# Side-chain changes in a minibinder for yeast acyl-CoA-binding protein 2

The target was acyl-CoA-binding protein 2 from Saccharomyces.

Target sequence: MVSQLFEEKAKAVNELPTKPSTDELLELYGLYKQATVGDNDKEKPGIFNMKDRYKWEAWEDLKGKSQEDAEKEYIAYVDNLIAKYSS

Starting minibinder: SLYSHLSKEEVFEELKKLHKRMLELREKVKIVGTPHEKKFIEELIKEAEKFLERIKEMSHEEAVDKFEKMVNAFNVLRAVIEEKLELMRKALQ

Predicted complex (target, then binder):
């Protein structure tokens, strides 16, 4: 169960003055899934489903990380993005 | 399909062009790509080469469908790589 702070940070990403890069959005996606679901339990999408492959790999790369650690890292990552895009 | 109007011969010619674009994209992937992206472009190139070898044995419908799927996969990878190159260019200014 993720914290209220996690939920607040997830909303804050949508309020950034600059849209994050594709790699930054993928990192957020992976950490979000690892925090809310845990280890990736989905089959690897095929070569012709490239968007799904990118998302799957972002989550798969975090396999083994505890949900608690993924939550902490998600919050920290959002804070870093806020600092990056605030000036 | 966006390519249903093409004959198999026209699909073959477009596939040759796509294969050349994949080889060019691979050089960009070497500059900014992740290990996963380097594997992706090699997988796409191999699949295109198999397609070039097998297209005469395929039905028109099969060829058009596979070509469209391959174009879509290529365009997703290309967009990601071009974004990385643009971000790198801006960082050097």
């Amino acid at each position: 169960m993720v914290s209220q702070l996690f939920e607040e940070k997830a909303k804050a990403v949508n309020e950034l003055p600059t849209k994050p890069s594709t790699d930054e959005l993928l990192e957020l996606y992976g950490l979000y899934k690892q925090a809310t679901v845990g280890d990736n339990d989905k089959e690897k999408p095929g070569i012709f489903n490239m968007k799904d492959r990118y998302k799957w790999e972002a989550w798969e790369d975090l396999k083994g990380k505890s949900q608690e650690d993924a939550e902490k890292e998600y919050i920290a990552y959002v804070d870093n993005l806020i600092a990056k895009y605030s000036s | 399909s966006l390519y249903s109007h093409l004959s198999k011969e026209e699909v073959f010619e477009e596939l040759k062009k796509l294969h050349k674009r994949m080889l060019e994209l691979r050089e960009k992937v070497k500059i900014v790509g992740t290990p996963h992206e380097k594997k992706f472009i090699e997988e796409l190139i191999k699949e295109a080469e198999k397609f070039l070898e097998r297209i005469k044995e395929m039905s028109h419908e099969e060829a058009v469908d596979k070509f469209e799927k391959m174009v879509n996969a290529f365009n997703v990878l290309r967009a990601v790589i071009e974004e990385k190159l643009e971000l790198m260019r801006k960082a050097l200014q």

All structures and outcomes here were computed by comparing predicted complexes, and none was measured.

## Round 1: E83D

E83D shortened Glu83 on the binder's third helix, which hydrogen-bonded to the target's Thr22, including its backbone. The variant's predicted interaction was far weaker than that of the starting design, which remained the reference (the best design so far).

The variant could not be placed reliably on the target. Aspartate keeps the charge but is one methylene shorter, so it probably could not reach Thr22.

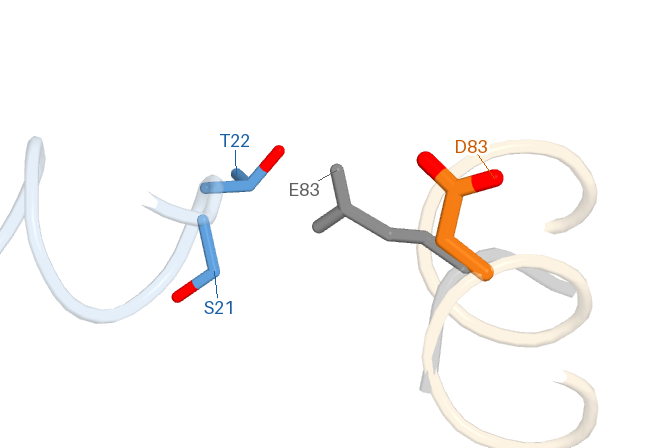
E83D is shown near target Ser21 and Thr22 in the reference pose, with the old side chain gray, the new one orange and target residues blue. Dashes in these pictures mark polar contacts in a single prediction; the text counts only contacts that most of the models share.

## Round 2: E43D and K69Y

Glu43, on the binder's second helix, lay against target Ile47 and formed a salt bridge with target Arg53, while Lys69, on the third, rested on target Phe48. Swapping in E43D and K69Y left a much weaker predicted binder, and both were dropped.

No dependable binding geometry emerged. A shorter acid may have missed Arg53, or a rigid tyrosine may have crowded Phe48, but the two effects could not be separated.

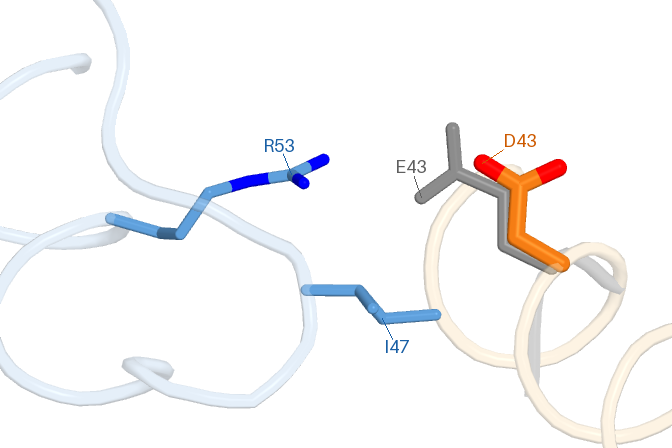
E43D is overlaid on the reference pose beside target Ile47 and Arg53.

## Round 3: K84L

K84L replaced the third-helix lysine that formed a salt bridge with the target's Asp23. The change severely impaired predicted binding and was not kept.

The variant's position on the target was uncertain. Leucine offers a carboxylate neither charge nor hydrogen bonds, so losing the salt bridge was the likely cost.

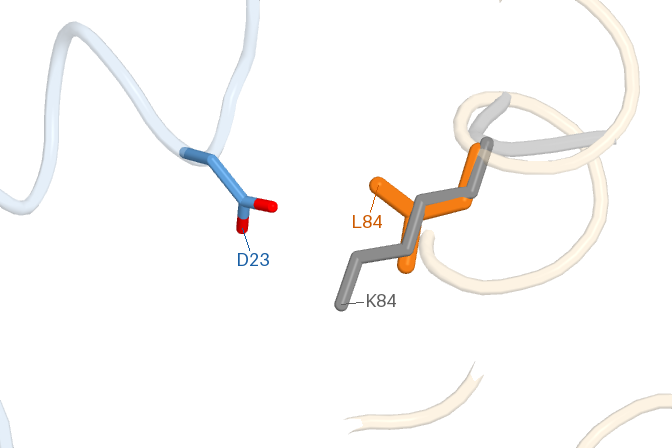
K84L is overlaid on the reference pose beside target Asp23.

## Round 4: M70D

Met70, on the binder's third helix, was one of several side chains gathered around target Phe48. M70D amounted to a clear downgrade in predicted binding, so methionine stayed.

Again the modelled complex was unreliable. Aspartate is short and costly to strip of water, which probably made it a poor neighbor for an aromatic ring.

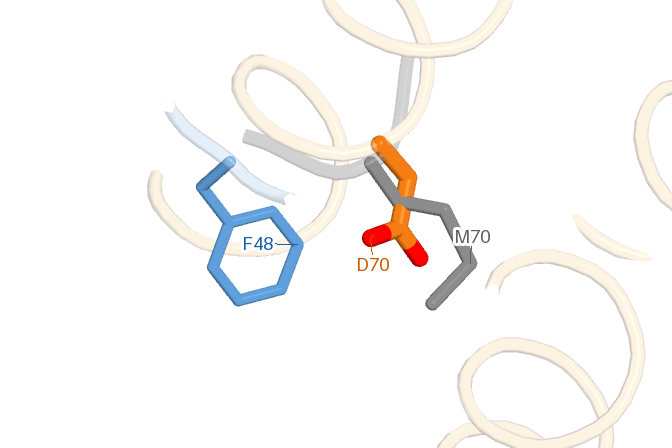
M70D is shown with target Phe48.

## Round 5: L77M

L77M exchanged one hydrophobic residue for another on the third helix, where Leu77 touched the target's Met50. Relative to the reference, it greatly improved predicted binding, and the variant became the new reference.

Met77 only grazed target Met50 and Tyr54, so its contacts did not explain so large a gain. Possibly its flexible, unbranched chain let the surrounding residues settle better.

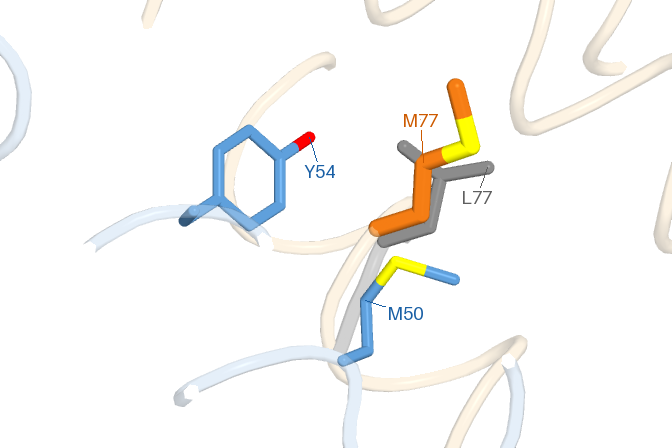
L77M is shown with target Met50 and Tyr54.

## Round 6: K69I

K69I put a branched hydrophobic residue in place of binder Lys69, which lay against target Phe48. It appeared to impair predicted binding badly and was discarded.

Ile69 still touched Phe48, but binder Lys66 lost that ring, and binder Leu44 and Ala73 lost target Met50. Binder Lys39 also came near the like-charged target Lys44. A stiff, beta-branched side chain may have displaced packing that flexible lysine allowed.

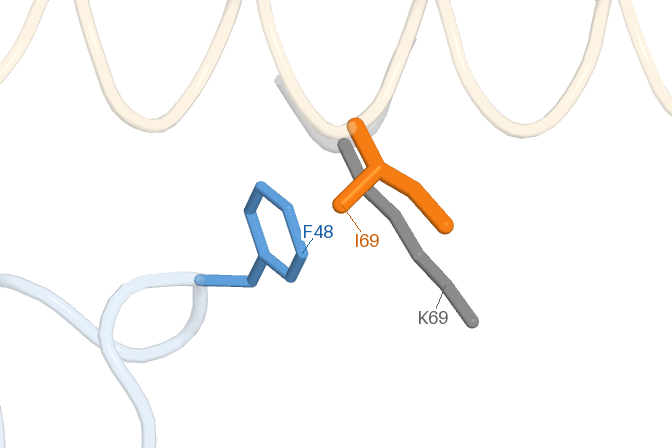
K69I is shown with target Phe48.

## Round 7: V76T

Val76, on the binder's third helix, nestled against target Met50, Lys51 and Tyr54. The modelled interaction of the V76T variant lost a great deal of strength, and the reference stood.

Thr76 retained only Met50. Threonine has nearly valine's shape, with a hydroxyl replacing a methyl, so this site probably needed a fully nonpolar surface.

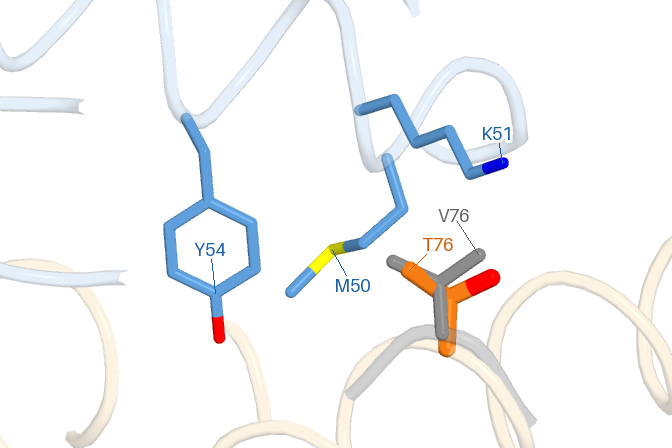
V76T is shown with target Met50, Lys51 and Tyr54.

## Round 8: N75E

Asn75, also on the third helix, had no lasting contact with the target. Swapping in N75E gave a stronger predicted binder, which became the reference and now carried L77M and N75E.

Glu75 made no lasting contact either, so the cause was presumably indirect. Glutamate favors helices more than asparagine does and may have steadied the one bearing Val76 and Met77.

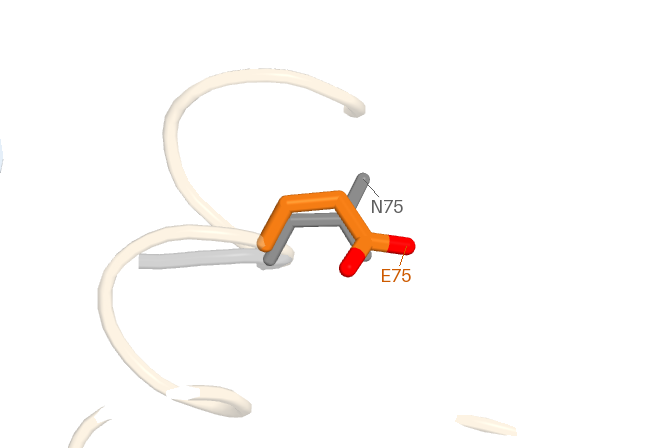
N75E is shown with no target residue close enough to draw.

## Round 9: E83N

In the current reference, binder Glu83 touched target Ser21 and hydrogen-bonded to Thr22. E83N, which made it a shorter, neutral amide, sharply impaired predicted binding and was set aside.

Asn83 had no persistent partner, and the interface shifted. Binder His36 left target Asp61 and met Trp56, while binder Phe40 lost target Ile47. New polar links, from binder Thr34 to target Glu57 and binder Glu43 to target Lys44, did not compensate. Glu83 seemed to anchor the wider arrangement.

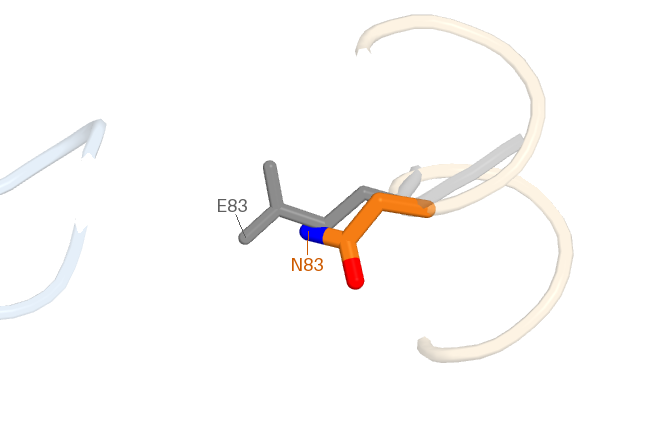
E83N is shown with the old binder laid onto the new pose and no target residue close enough to draw.

## Round 10: E43L and L87F

Binder Glu43 touched target Ile47 and paired with Arg53, while Leu87, late in the third helix, just brushed target Ser21. Together, E43L and L87F were a major downgrade in predicted binding, and neither was retained.

No trustworthy pose was found. Leucine could not preserve the salt bridge, though the bulkier Phe87 may also have been responsible.

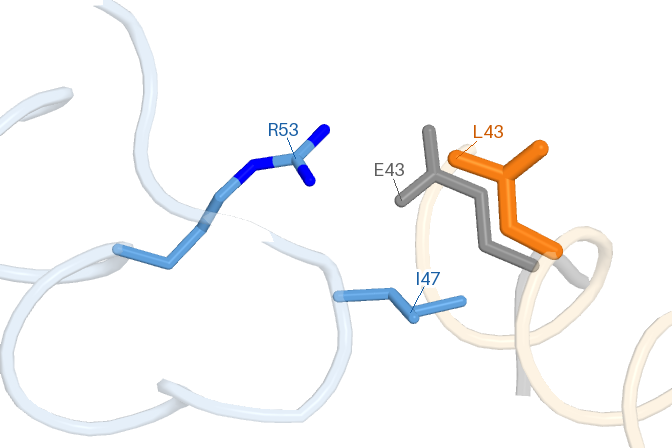
E43L is shown with target Ile47 and Arg53.

## Round 11: E83Q

E83Q kept the length of binder Glu83, the partner of target Ser21 and Thr22, but removed its charge. Relative to the reference, it reduced predicted binding greatly, so glutamate stayed.

Gln83 only skimmed those residues, without the hydrogen bonds. Binder Val80 also lost target Thr22, and binder Phe40 lost target Ile47. Length alone was apparently insufficient, perhaps because a carboxylate accepts hydrogen bonds more strongly than an amide.

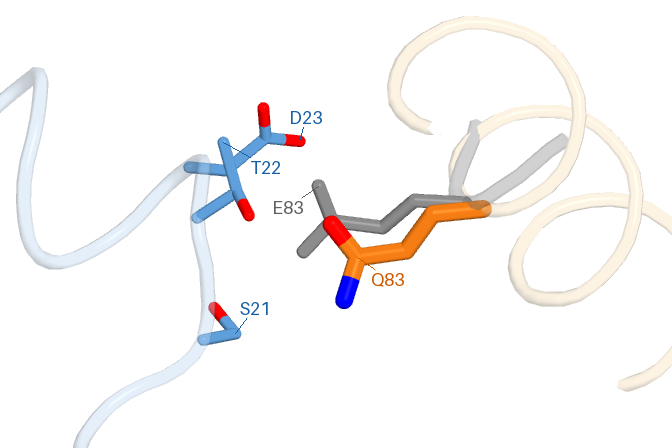
E83Q is shown near target Ser21, Thr22 and Asp23, with the old binder laid onto the new pose.

## Round 12: A73E

Ala73, on the binder's third helix, set its methyl group against target Phe48. A73E appeared to damage predicted binding severely and was not carried forward.

The variant had no well-defined placement. A long, charged side chain probably could not fit so close to the target's loop containing Ile47 and Phe48.

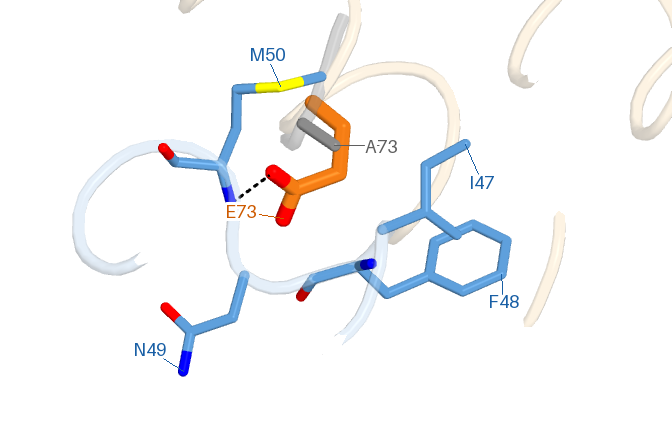
A73E is shown with target Ile47, Phe48, Asn49 and Met50.

## Round 13: P35E and K66L

Pro35, on the binder's second helix, made no regular target contact, and Lys66, on the third, touched target Phe48. With P35E and K66L, the predicted interaction gained strength, and both joined L77M and N75E in the new reference.

Glu35 likewise stayed clear of the target, while Leu66 kept the Phe48 contact. Leucine may have given the ring a better nonpolar partner, or replacing proline may have helped the helix. Neither change was tested alone.

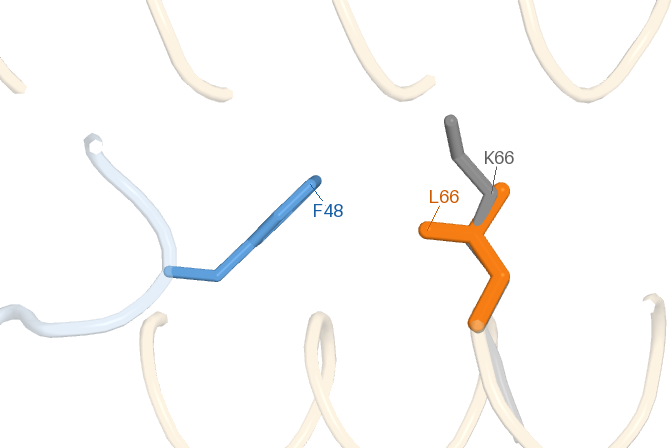
K66L is shown with target Phe48.

## Round 14: A73G

A73G removed the binder methyl group that rested on target Phe48. The swap left a far weaker predicted binder, and alanine was kept.

Gly73 lost Phe48 and made only glancing contact with target Ile47 and Met50. Binder Phe40 lost Ile47, although binder Glu83 gained packing against target Thr22. Glycine probably left a gap and loosened the helix, suggesting that this position could be too small as well as too large.

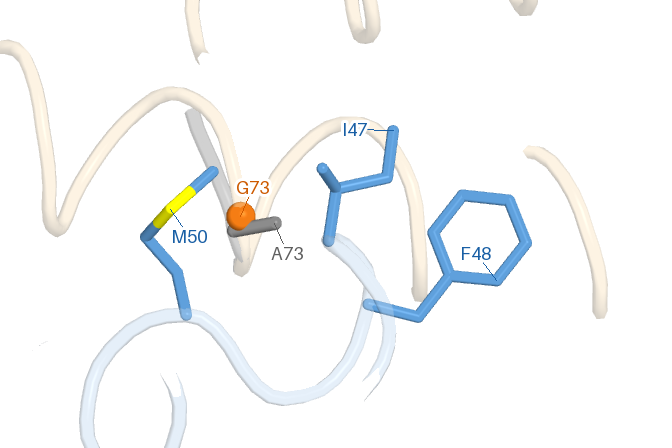
A73G is shown with target Ile47, Phe48 and Met50.

## Round 15: E37R and K84R

Glu37, on the binder's second helix, lay against target Tyr54 and hydrogen-bonded to it, while binder Lys84 paired with target Asp23. Combining E37R and K84R strongly impaired predicted binding, and the reference was unchanged.

Arg37 formed salt bridges with target Asp23 and Glu57 and still touched Tyr54, but the hydrogen bond was gone and Arg84 scarcely reached Asp23. Binder Thr34 and Ala73 gained contact with target Glu57 and Met50, respectively, while binder His36, Phe40 and Leu44 lost packing on target Asp61, Ile47 and Met50. The new salt bridges may have come at the expense of overall fit, though neither change could be singled out.

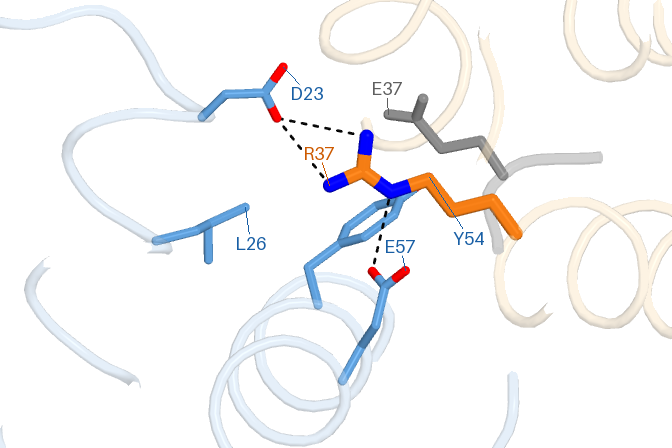
E37R is shown with target Asp23, Leu26, Tyr54 and Glu57.

## Round 16: E83D

E83D was tried again on the current reference, where binder Glu83 still hydrogen-bonded to target Thr22. It was a large downgrade in predicted binding and was dropped.

Asp83 held no stable contact, and a new contact between binder Ala73 and target Met50 did not make up for it. Together with E83Q, this suggested that the position needed both reach and charge.

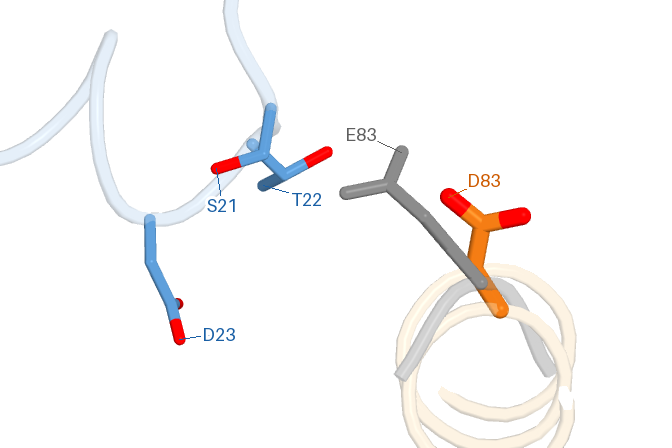
E83D is shown with target Ser21, Thr22 and Asp23.

## Round 17: E61K and A73S

On the binder's third helix, Glu61 had no consistent target contact, and Ala73 touched target Phe48. E61K and A73S together did essentially nothing to predicted binding and were not adopted.

Lys61 also stayed away from the target. Ser73 packed against target Phe48 and Met50 and hydrogen-bonded to the backbone of Ile47 and Phe48. Serine seemed small enough to fit, with the new bonds perhaps only repaying the cost of burying its hydroxyl, though E61K could have masked an effect.

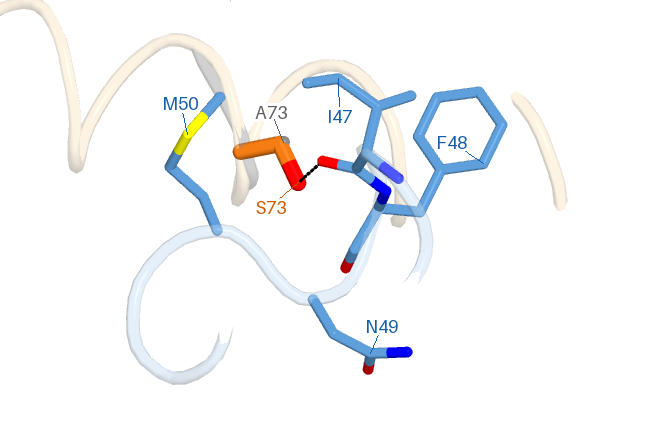
A73S is shown with target Ile47, Phe48, Asn49 and Met50.

## Round 18: H36F and E83K

His36, on the binder's second helix, touched target Glu57 and Asp61 and hydrogen-bonded to the latter, while binder Glu83 held target Thr22. The combination of H36F and E83K appeared to impair predicted binding greatly and was discarded.

The complex could not be modelled with confidence. Phenylalanine cannot supply histidine's hydrogen bond, but given the earlier results at position 83, the charge reversal alone may have sufficed.

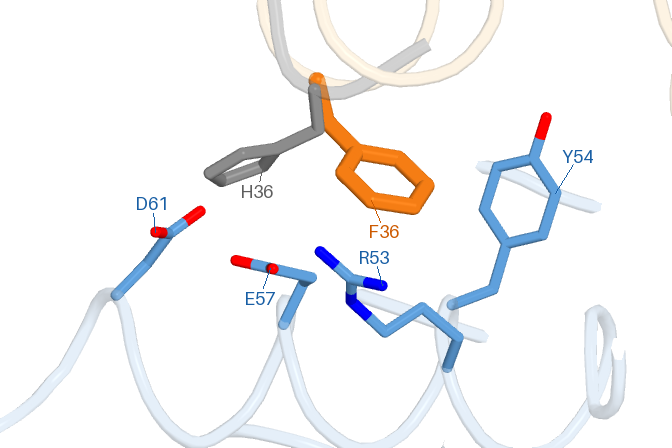
H36F is shown with target Arg53, Tyr54, Glu57 and Asp61.

## Round 19: L66M

L66M replaced the binder leucine that lay against target Phe48. The variant kept about the same predicted strength as the reference, which retained leucine.

Met66 touched the same ring, suggesting that either hydrophobic shape could serve here.

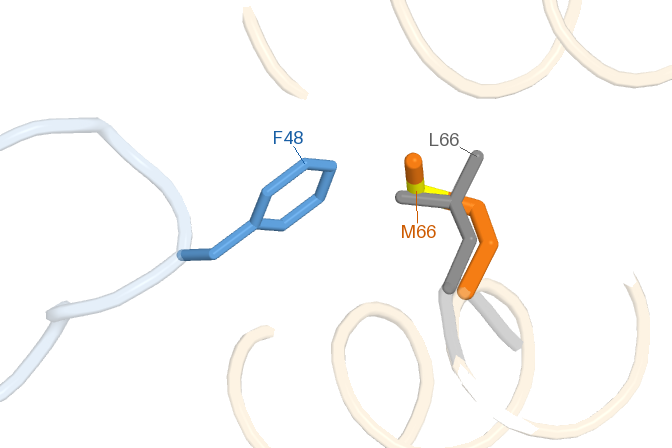
L66M is shown with target Phe48.

## The final design

The best design came from round 13 and carried P35E, K66L, N75E and L77M. Its interface was modelled with confidence, and its predicted binding far exceeded that of the starting design.

Final sequence: SLYSHLSKEEVFEELKKLHKRMLELREKVKIVGTEHEKKFIEELIKEAEKFLERIKEMSHEEAVDLFEKMVNAFEVMRAVIEEKLELMRKALQ

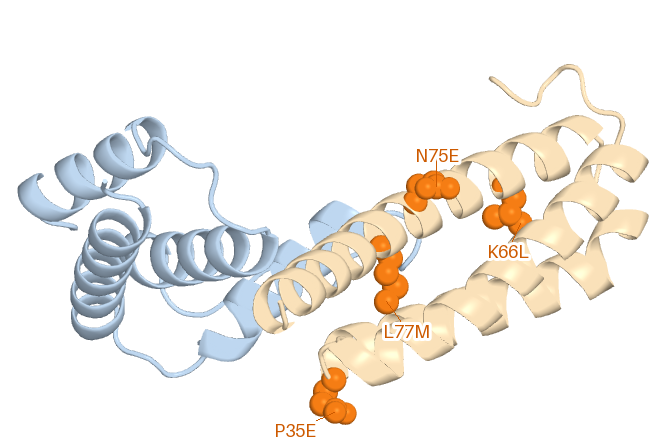
The final complex is shown with the target pale blue, the binder pale orange and the side chains that differ from the start as orange spheres.

## What the predictions favored for this target

The predictions favored a close nonpolar fit around target Ile47, Phe48, Met50 and Tyr54. Binder Leu66, Lys69, Met70, Ala73 and Glu47 surrounded Phe48, while Phe40, Leu44, Val76, Met77 and Val80 covered the rest. Position 66 accepted leucine or methionine, position 77 preferred methionine to leucine, and position 73 suited alanine or possibly serine.

Polar contacts framed this patch. The best-supported were binder Glu83 with target Thr22, where no replacement was tolerated, and binder Lys84 with target Asp23. Binder Glu43, Glu37 and His36 paired with target Arg53, Tyr54 and Asp61, respectively, but were changed only alongside other residues, so their individual importance remained uncertain. Just off the interface, glutamate was favored over asparagine at position 75.

The predictions argued against shortening or neutralizing binder Glu83, removing the charge of Lys84, and placing acids at 70 or 73. They also disfavored glycine at 73, a hydroxyl at 76 and beta-branched isoleucine at 69.